Designing a minibinder for probable molybdenum cofactor guanylyltransferase

The target is probable molybdenum cofactor guanylyltransferase: MKNTITAFILAGGKSQRMGTDKGLLPLNGKPFVSHICEAVSPIVGENIVIVSSNTDYDFLGYTRIEDIIKDKGPVGGIYTALQQSKTKLNFVLSVDAPLVTTELLLWILENHSESFLMTQVQANDKSYPLIAIYDQSVVTVFEENLRNDQLRLRRVRDEVAHQTIVVPEKWNDQVQNINTQEEYQKIIS

The starting binder is: MTEDEREFLEKLQKFVRAMIGQPKLIAKLQKENTPKARELVPVHLRGMLEDREKFMRDLREFLKRQQ

Co-folded model of the target and the binder:
């Protein structure tokens, strides 16, 4: 049977603090994006889509799509993903968090309640709307907010019936966003 | 076609796309020749090898099921 869930990997490189496209940085001999694809593929199979304008990601062999509306940050990326998705449930994952594992992602899926249209994780008193499952139907909320030039993902999320689940302490390191050279040096050492 | 054949064709399509994209990225990195690009070339060369090995396993498994 085909998988009933799609994974969208947001690889939009607007940050220049790292000096290169973050998803292409090596970690243990593989790019960040490859770690995320390997983590999610046991759950979604080949149903992985890269959201990026950077053709360098074509080395992965997955379908790559570009934002329908350019320069709208992660709100624009999620809108693009959900507009093109053919599945009810969708992982939305960022290349910023290369340490996610299959066990964490499966746990998110298992704890997603159909009473909510979005489920994100929380760790260390921070929520992570780009380590999350989104119901495709929230695309209309994203469209409306883009029309009103609302680009803050947390503000758009607040208009959606959403669930926040606290990761078990053993997985706190997996949700870490890597945003600085210092943070990167810590995970490769 | 069967579901098994369709699933294999999806793996084949993914492999073909990767074989087009991987040499382009490696060539770009070699031409750039910055310290960071030089660090990344072996990463992508190993990835290319691993992708070929995985596809060969998928192909052998598919052919075995056709017997």

All structures and outcomes here come from a computational prediction rather than measurement, so real binding may differ.

Round 1. Q: What does Leu25→Ser, in the binder's first helix, do to the starting design? A: The variant comes out far behind in the prediction. The binder's Leu25 rests against the target's Asp56 and Phe59, and with serine there the binder can no longer be placed reliably. A small polar side chain is probably a poor substitute for leucine's nonpolar surface beside an aromatic ring. Leucine stays.

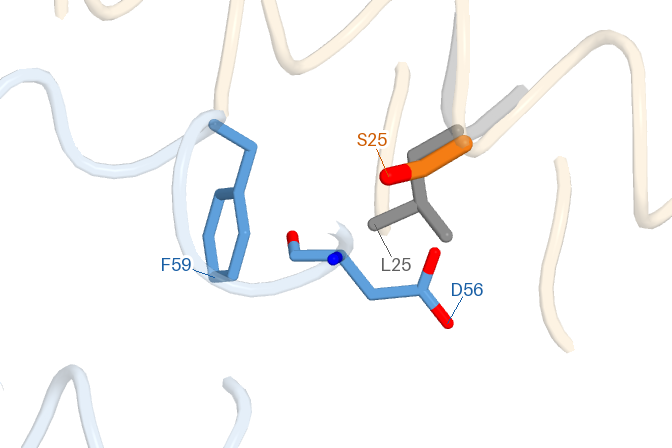
Leu25→Ser overlaid on the earlier pose near target Asp56 and Phe59, with the old side chain gray, the new one orange and target residues blue. Only one of the repeated predictions is pictured each time, with dashes for its possible hydrogen bonds; a bond that most other predictions lack is treated as absent in the text.

Round 2. Q: How does a charge reversal early in the first helix, Arg6→Asp, fare? A: It falls far behind the starting design in the prediction. Arg6 has no consistent partner on the target, yet the variant has no dependable binding pose, so direct contacts do not explain the result. One possibility is that another negative charge is unwelcome in this already acidic stretch of the binder. The mutation is dropped.

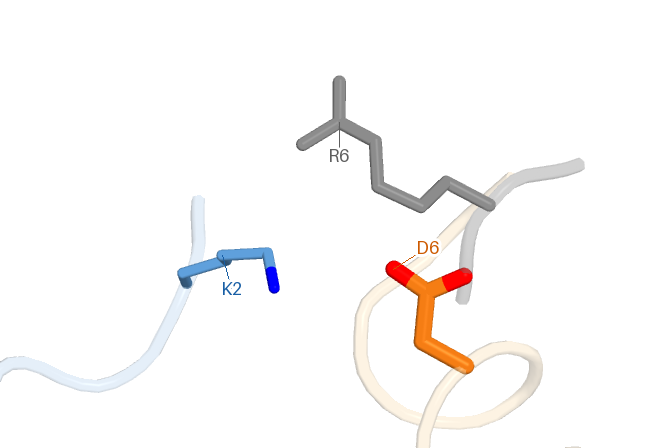
Arg6→Asp overlaid on the earlier pose, with the target's Lys2.

Round 3. Q: What happens with Arg17→His, farther along the first helix? A: The prediction puts it about level with the starting design. Arginine lies against the target's Gly61 and hydrogen bonds to its backbone. Histidine keeps both interactions, touches target Asp58 and adds a hydrogen bond to the backbone of target Tyr62. The added contacts bring no clear advantage, and Arg17 stays.

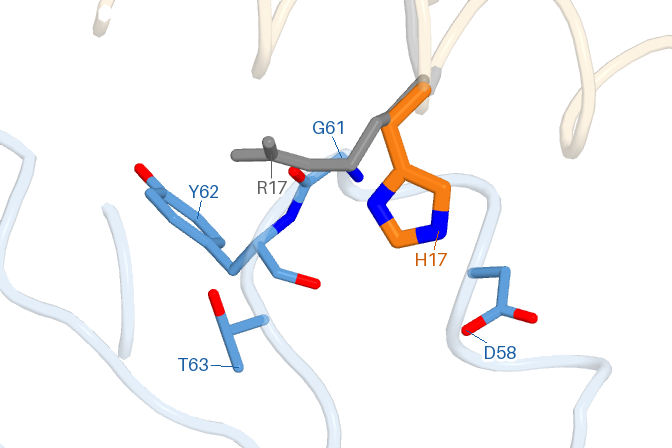
Arg17→His beside the target's Asp58, Gly61, Tyr62 and Thr63.

Round 4. Q: Does Lys11→Asn, which puts a shorter, neutral side chain in the first helix, make a difference? A: It roughly ties with the starting design in the prediction. Lysine leans on the target's Glu46, whereas asparagine finds no lasting contact. The binder also sits differently on the target, which makes the worth of the lost contact hard to judge. Lys11 is retained.

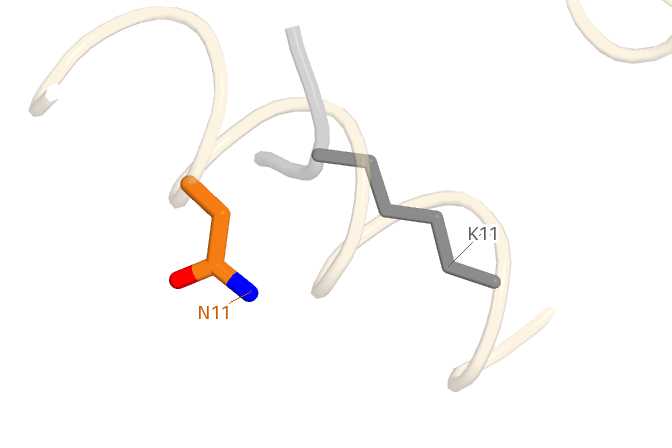
Lys11→Asn, with the old binder overlaid on the new pose and no target residue near enough to draw.

Round 5. Q: What about Arg46→Tyr, in the binder's second helix? A: The variant is neither clearly ahead of nor behind the starting design in the prediction. Neither side chain engages the target consistently. Elsewhere, binder Arg17 moves its hydrogen bond from the target's Gly61 backbone to Thr63, binder Gln22 gains one to the target's Phe59 backbone, and binder Lys14 loses its bond to the target's Leu60 backbone. These shifts may offset one another. Arg46 stays.

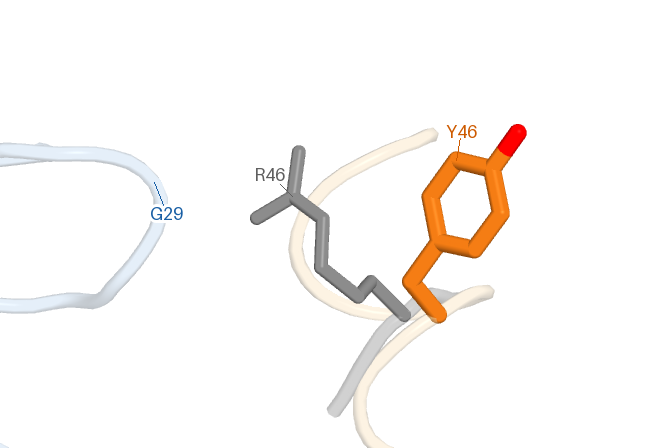
Arg46→Tyr, shown with the target's Gly29.

Round 6. Q: How does Lys14→Arg, an exchange of positive side chains in the first helix, turn out? A: It comes out ahead of the starting design in the prediction. Like lysine, arginine hydrogen bonds to the backbone of the target's Leu60 and lies along Gly61 and Tyr62. It also forms a salt bridge with the target's Glu46. Its longer reach and broad guanidinium group probably let it serve both the acid and the backbone. This variant becomes the best design so far.

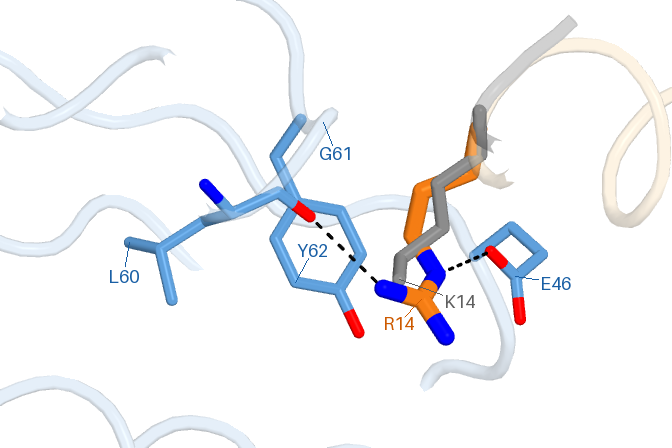
Lys14→Arg among the target's Glu46, Leu60, Gly61 and Tyr62.

Round 7. Q: With Arg14 in place, what does Gln22→Met in the first helix do? A: In the prediction, it runs about even with the best design so far. Both side chains sit against the target's Phe59, suggesting that either a polar or a nonpolar chain of this length can cover the ring. Binder Arg17 loses its hydrogen bond to the target's Gly61 backbone. Gln22 is kept.

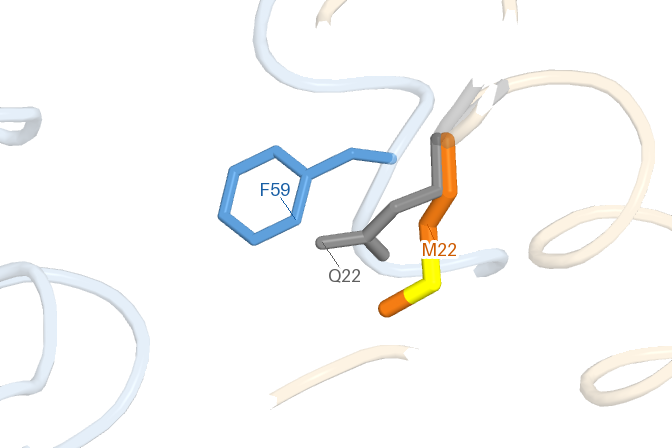
Gln22→Met next to the target's Phe59.

Round 8. Q: What follows when Ala18→Tyr puts an aromatic ring in the first helix? A: The prediction places it behind the best design so far. Alanine only grazes the target's stretch from Asp58 to Gly61, while tyrosine presses on Phe59 and Leu60. Binder Lys36 gains contact with target Thr20, but binder Lys28 no longer rests against target Asp56, and binder Asp51 comes near the similarly charged target Glu38. The bulky ring may nudge the binder into a poorer overall fit. Ala18 stays.

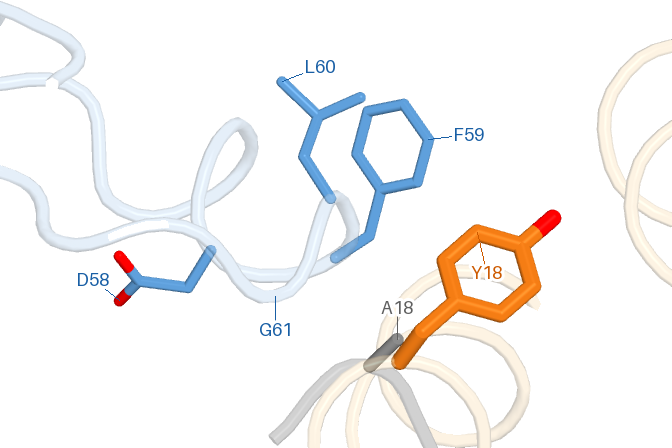
Ala18→Tyr with the target's Asp58, Phe59, Leu60 and Gly61.

Round 9. Q: How does Arg6→Thr, early in the first helix, compare? A: It finishes about level with the best design so far in the prediction. Neither residue holds a regular contact with the target. Since neutral threonine is tolerated, the setback in round 2 probably reflects the arrival of aspartate more than the loss of arginine. Arg6 remains.

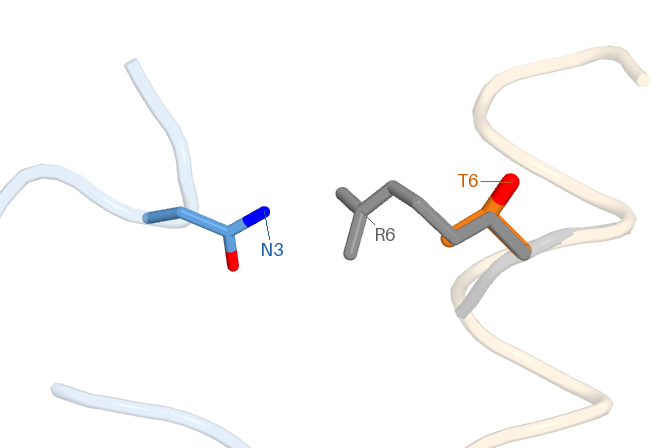
Arg6→Thr, shown with the target's Asn3.

Round 10. Q: What is the effect of Lys36→Ile, in the second helix? A: The variant moves ahead of the best design so far in the prediction. Lysine only brushes the target's Thr20 and Leu25, whereas isoleucine settles against its loop residues Thr20 and Pro26. Binder Glu39 now also meets target Pro26, binder Val43 meets target Gly29, and binder Arg17 switches its hydrogen bond from the target's Gly61 backbone to Thr63. A compact nonpolar side chain seems to seat the second helix more snugly on this loop. Ile36 is carried forward with Arg14.

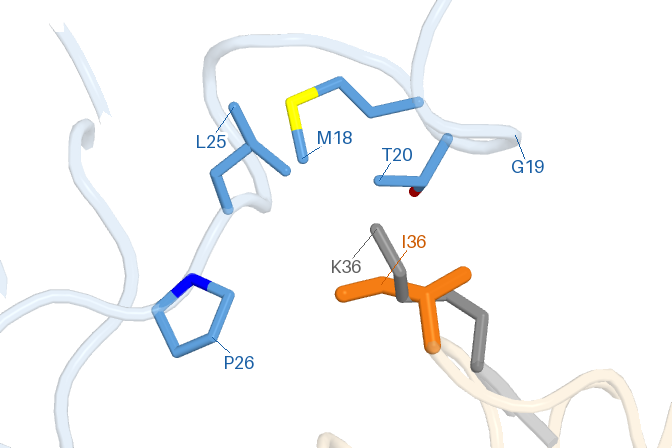
Lys36→Ile near the target's Met18, Gly19, Thr20, Leu25 and Pro26.

Round 11. Q: Does shortening an acid in the first helix, Glu10→Asp, matter? A: The prediction shows little change from the best design so far. Both residues touch the target's Glu46 and carry the same negative charge, so the local chemistry is probably much the same. Glu10 stays.

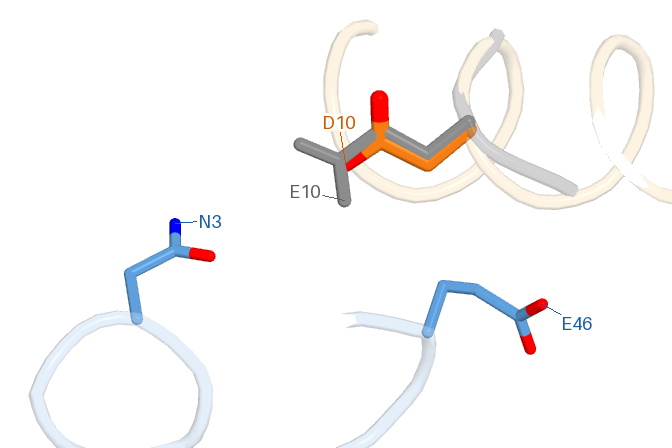
Glu10→Asp with the target's Asn3 and Glu46.

Round 12. Q: What comes of Gly21→Ala, in the first helix? A: The prediction ranks it ahead of the best design so far. Glycine scarcely reaches the target's Asp58 and Phe59, while alanine makes contact with Asp58. The added methyl group may fill a small gap against the target's helix. Alanine also favors helical structure more than glycine does, and either effect could contribute. Ala21 joins Arg14 and Ile36.

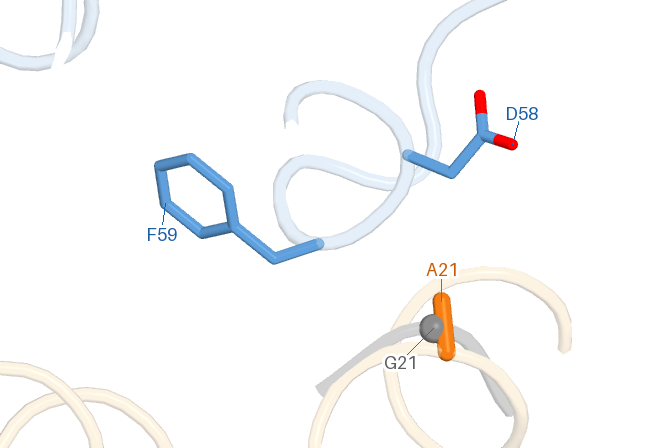
Gly21→Ala beside the target's Asp58 and Phe59.

Round 13. Q: How does the design respond to Arg14→Ala, in the first helix? A: It comes out behind the best design so far in the prediction. Arginine spans the target's Glu46, Gly61 and Tyr62 and forms a salt bridge with Glu46. Alanine only skims Glu46 and Gly61. The loss could come from charge, size or both, since this mutation changes them together. Arg14 stays.

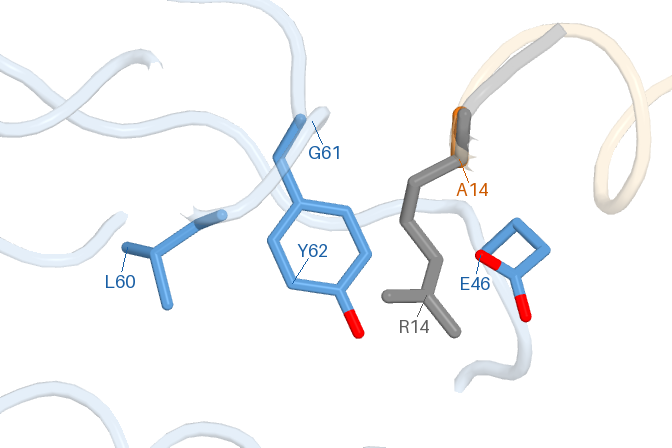
Arg14→Ala with the target's Glu46, Leu60, Gly61 and Tyr62.

Round 14. Q: Where does Arg17→Met, also in the first helix, land? A: It lands roughly alongside the best design so far in the prediction. Methionine keeps the contact with the target's Gly61 but gives up the hydrogen bond to Thr63. Together with the histidine variant, this suggests that neither the charge nor any particular hydrogen bond at this position counts for much. Arg17 is retained.

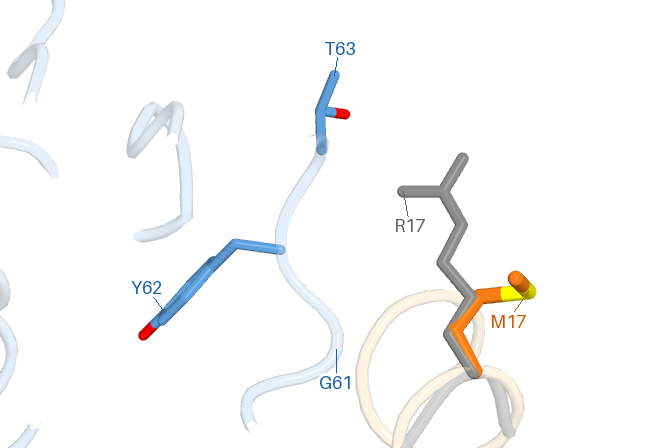
Arg17→Met near the target's Gly61, Tyr62 and Thr63.

Round 15. Q: What does Glu3→Asp do at the start of the first helix? A: It leaves the prediction about where the best design so far stands. Glutamate hydrogen bonds to the target's Asn3, and the shorter aspartate makes no persistent contact. A bond so near the end of the chain is probably exposed to competing water and worth little. Glu3 stays.

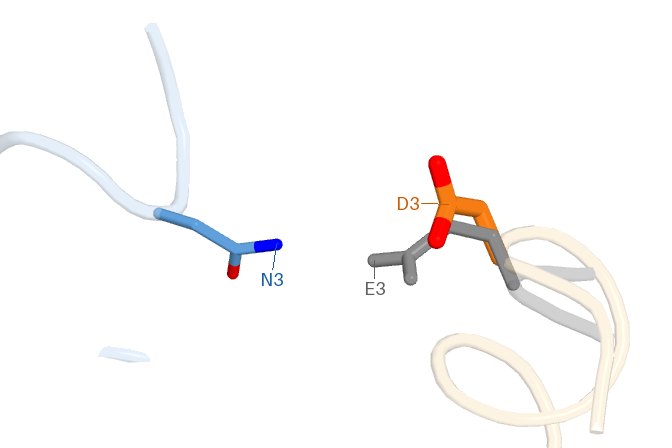
Glu3→Asp, shown with the target's Asn3.

Round 16. Q: How does Leu40→Gln, in the second helix, fare? A: The prediction puts it far behind the best design so far. Leucine sits against the target's Pro26, and with glutamine no trustworthy pose emerges. The two side chains are similar in size, so the likely problem is a polar amide where the proline ring favors a nonpolar neighbor. Leu40 is kept.

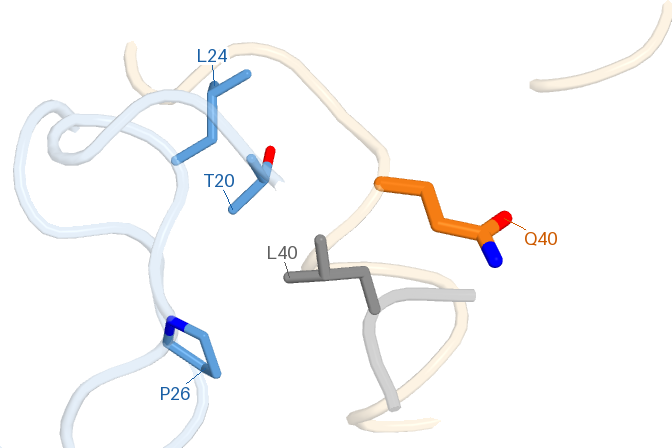
Leu40→Gln overlaid on the earlier pose, with the target's Thr20, Leu24 and Pro26.

Round 17. Q: What happens when Arg46→Gln removes a charge from the second helix? A: The variant and the best design so far are about tied in the prediction. Arginine makes only glancing contact with the target's Gly29, and glutamine has no regular partner. As with tyrosine earlier, the position seems too peripheral to matter much. Arg46 remains.

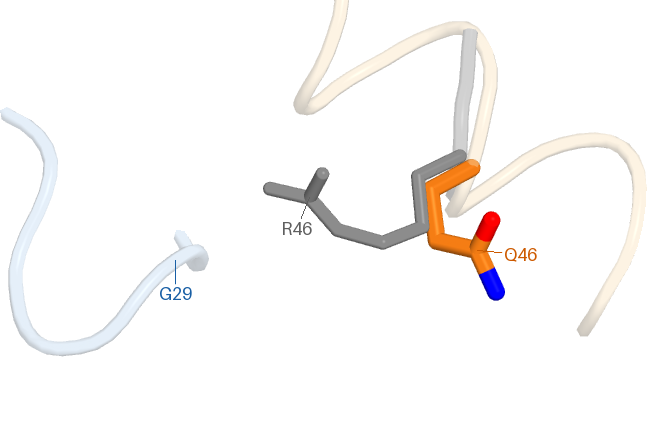
Arg46→Gln, shown with the target's Gly29.

Round 18. Q: What does a sizable nonpolar side chain, through Arg14→Leu, do in the first helix? A: It trails the best design so far in the prediction. Leucine still touches the target's Glu46, Gly61 and Tyr62, but cannot form the salt bridge. Binder Glu10 also stops resting against target Glu46, and their negative charges now lie close together. With lysine, alanine and leucine all behind arginine, the salt bridge is the likeliest source of its advantage. Arg14 stays.

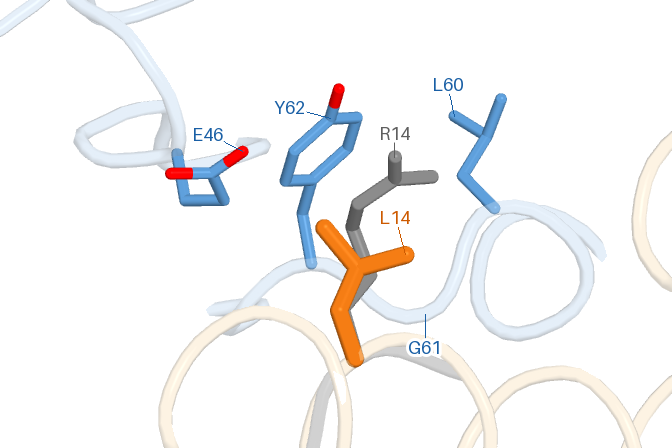
Arg14→Leu among the target's Glu46, Leu60, Gly61 and Tyr62.

The best design overall carries Lys14→Arg, Gly21→Ala and Lys36→Ile. It comes out far ahead of the starting design in the prediction, with a confidently modelled interface.

Its sequence is: MTEDEREFLEKLQRFVRAMIAQPKLIAKLQKENTPIARELVPVHLRGMLEDREKFMRDLREFLKRQQ

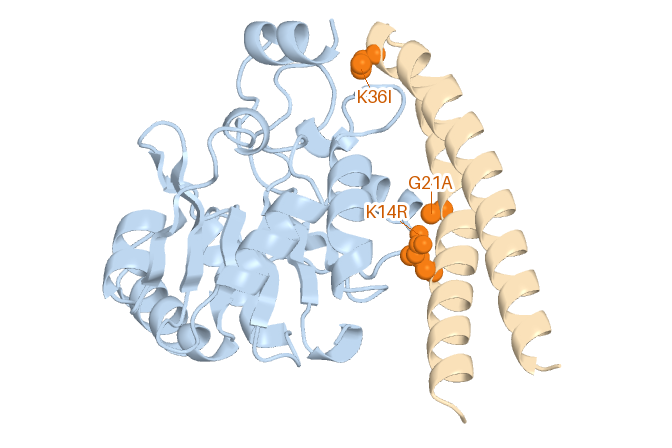
The whole final complex, with the target pale blue, the binder pale orange and the side chains that differ from the start as orange spheres.

Taken together, the predictions favor a nonpolar anchor on each binder helix: Leu25 against the target's Asp56 and Phe59, and Leu40 against its Pro26. Near the second anchor they prefer isoleucine to lysine at binder position 36, which in the final model touches target Gly19, while binder Glu39 meets target Pro26 and binder Val43 covers target Gly29 and Pro31. At binder position 14 they favor arginine, which lies along the target's Gly61 and Tyr62 while pairing with Glu46.

Facing the target's helix around Asp58 and Phe59, the predictions favor small side chains at two binder positions: alanine over glycine at 21, and alanine over tyrosine at 18. Binder Gln22 and His44 also flank target Phe59, and binder Lys28 forms a salt bridge with target Asp56, though no mutation tests His44 or Lys28. Binder positions 3, 10, 11, 17, 22 and 46 tolerate the replacements tried, even where a hydrogen bond comes or goes. What the predictions disfavor in the binder is a polar replacement for either leucine anchor, a bulky ring at 18, a side chain at 14 that misses the salt bridge, and aspartate at 6.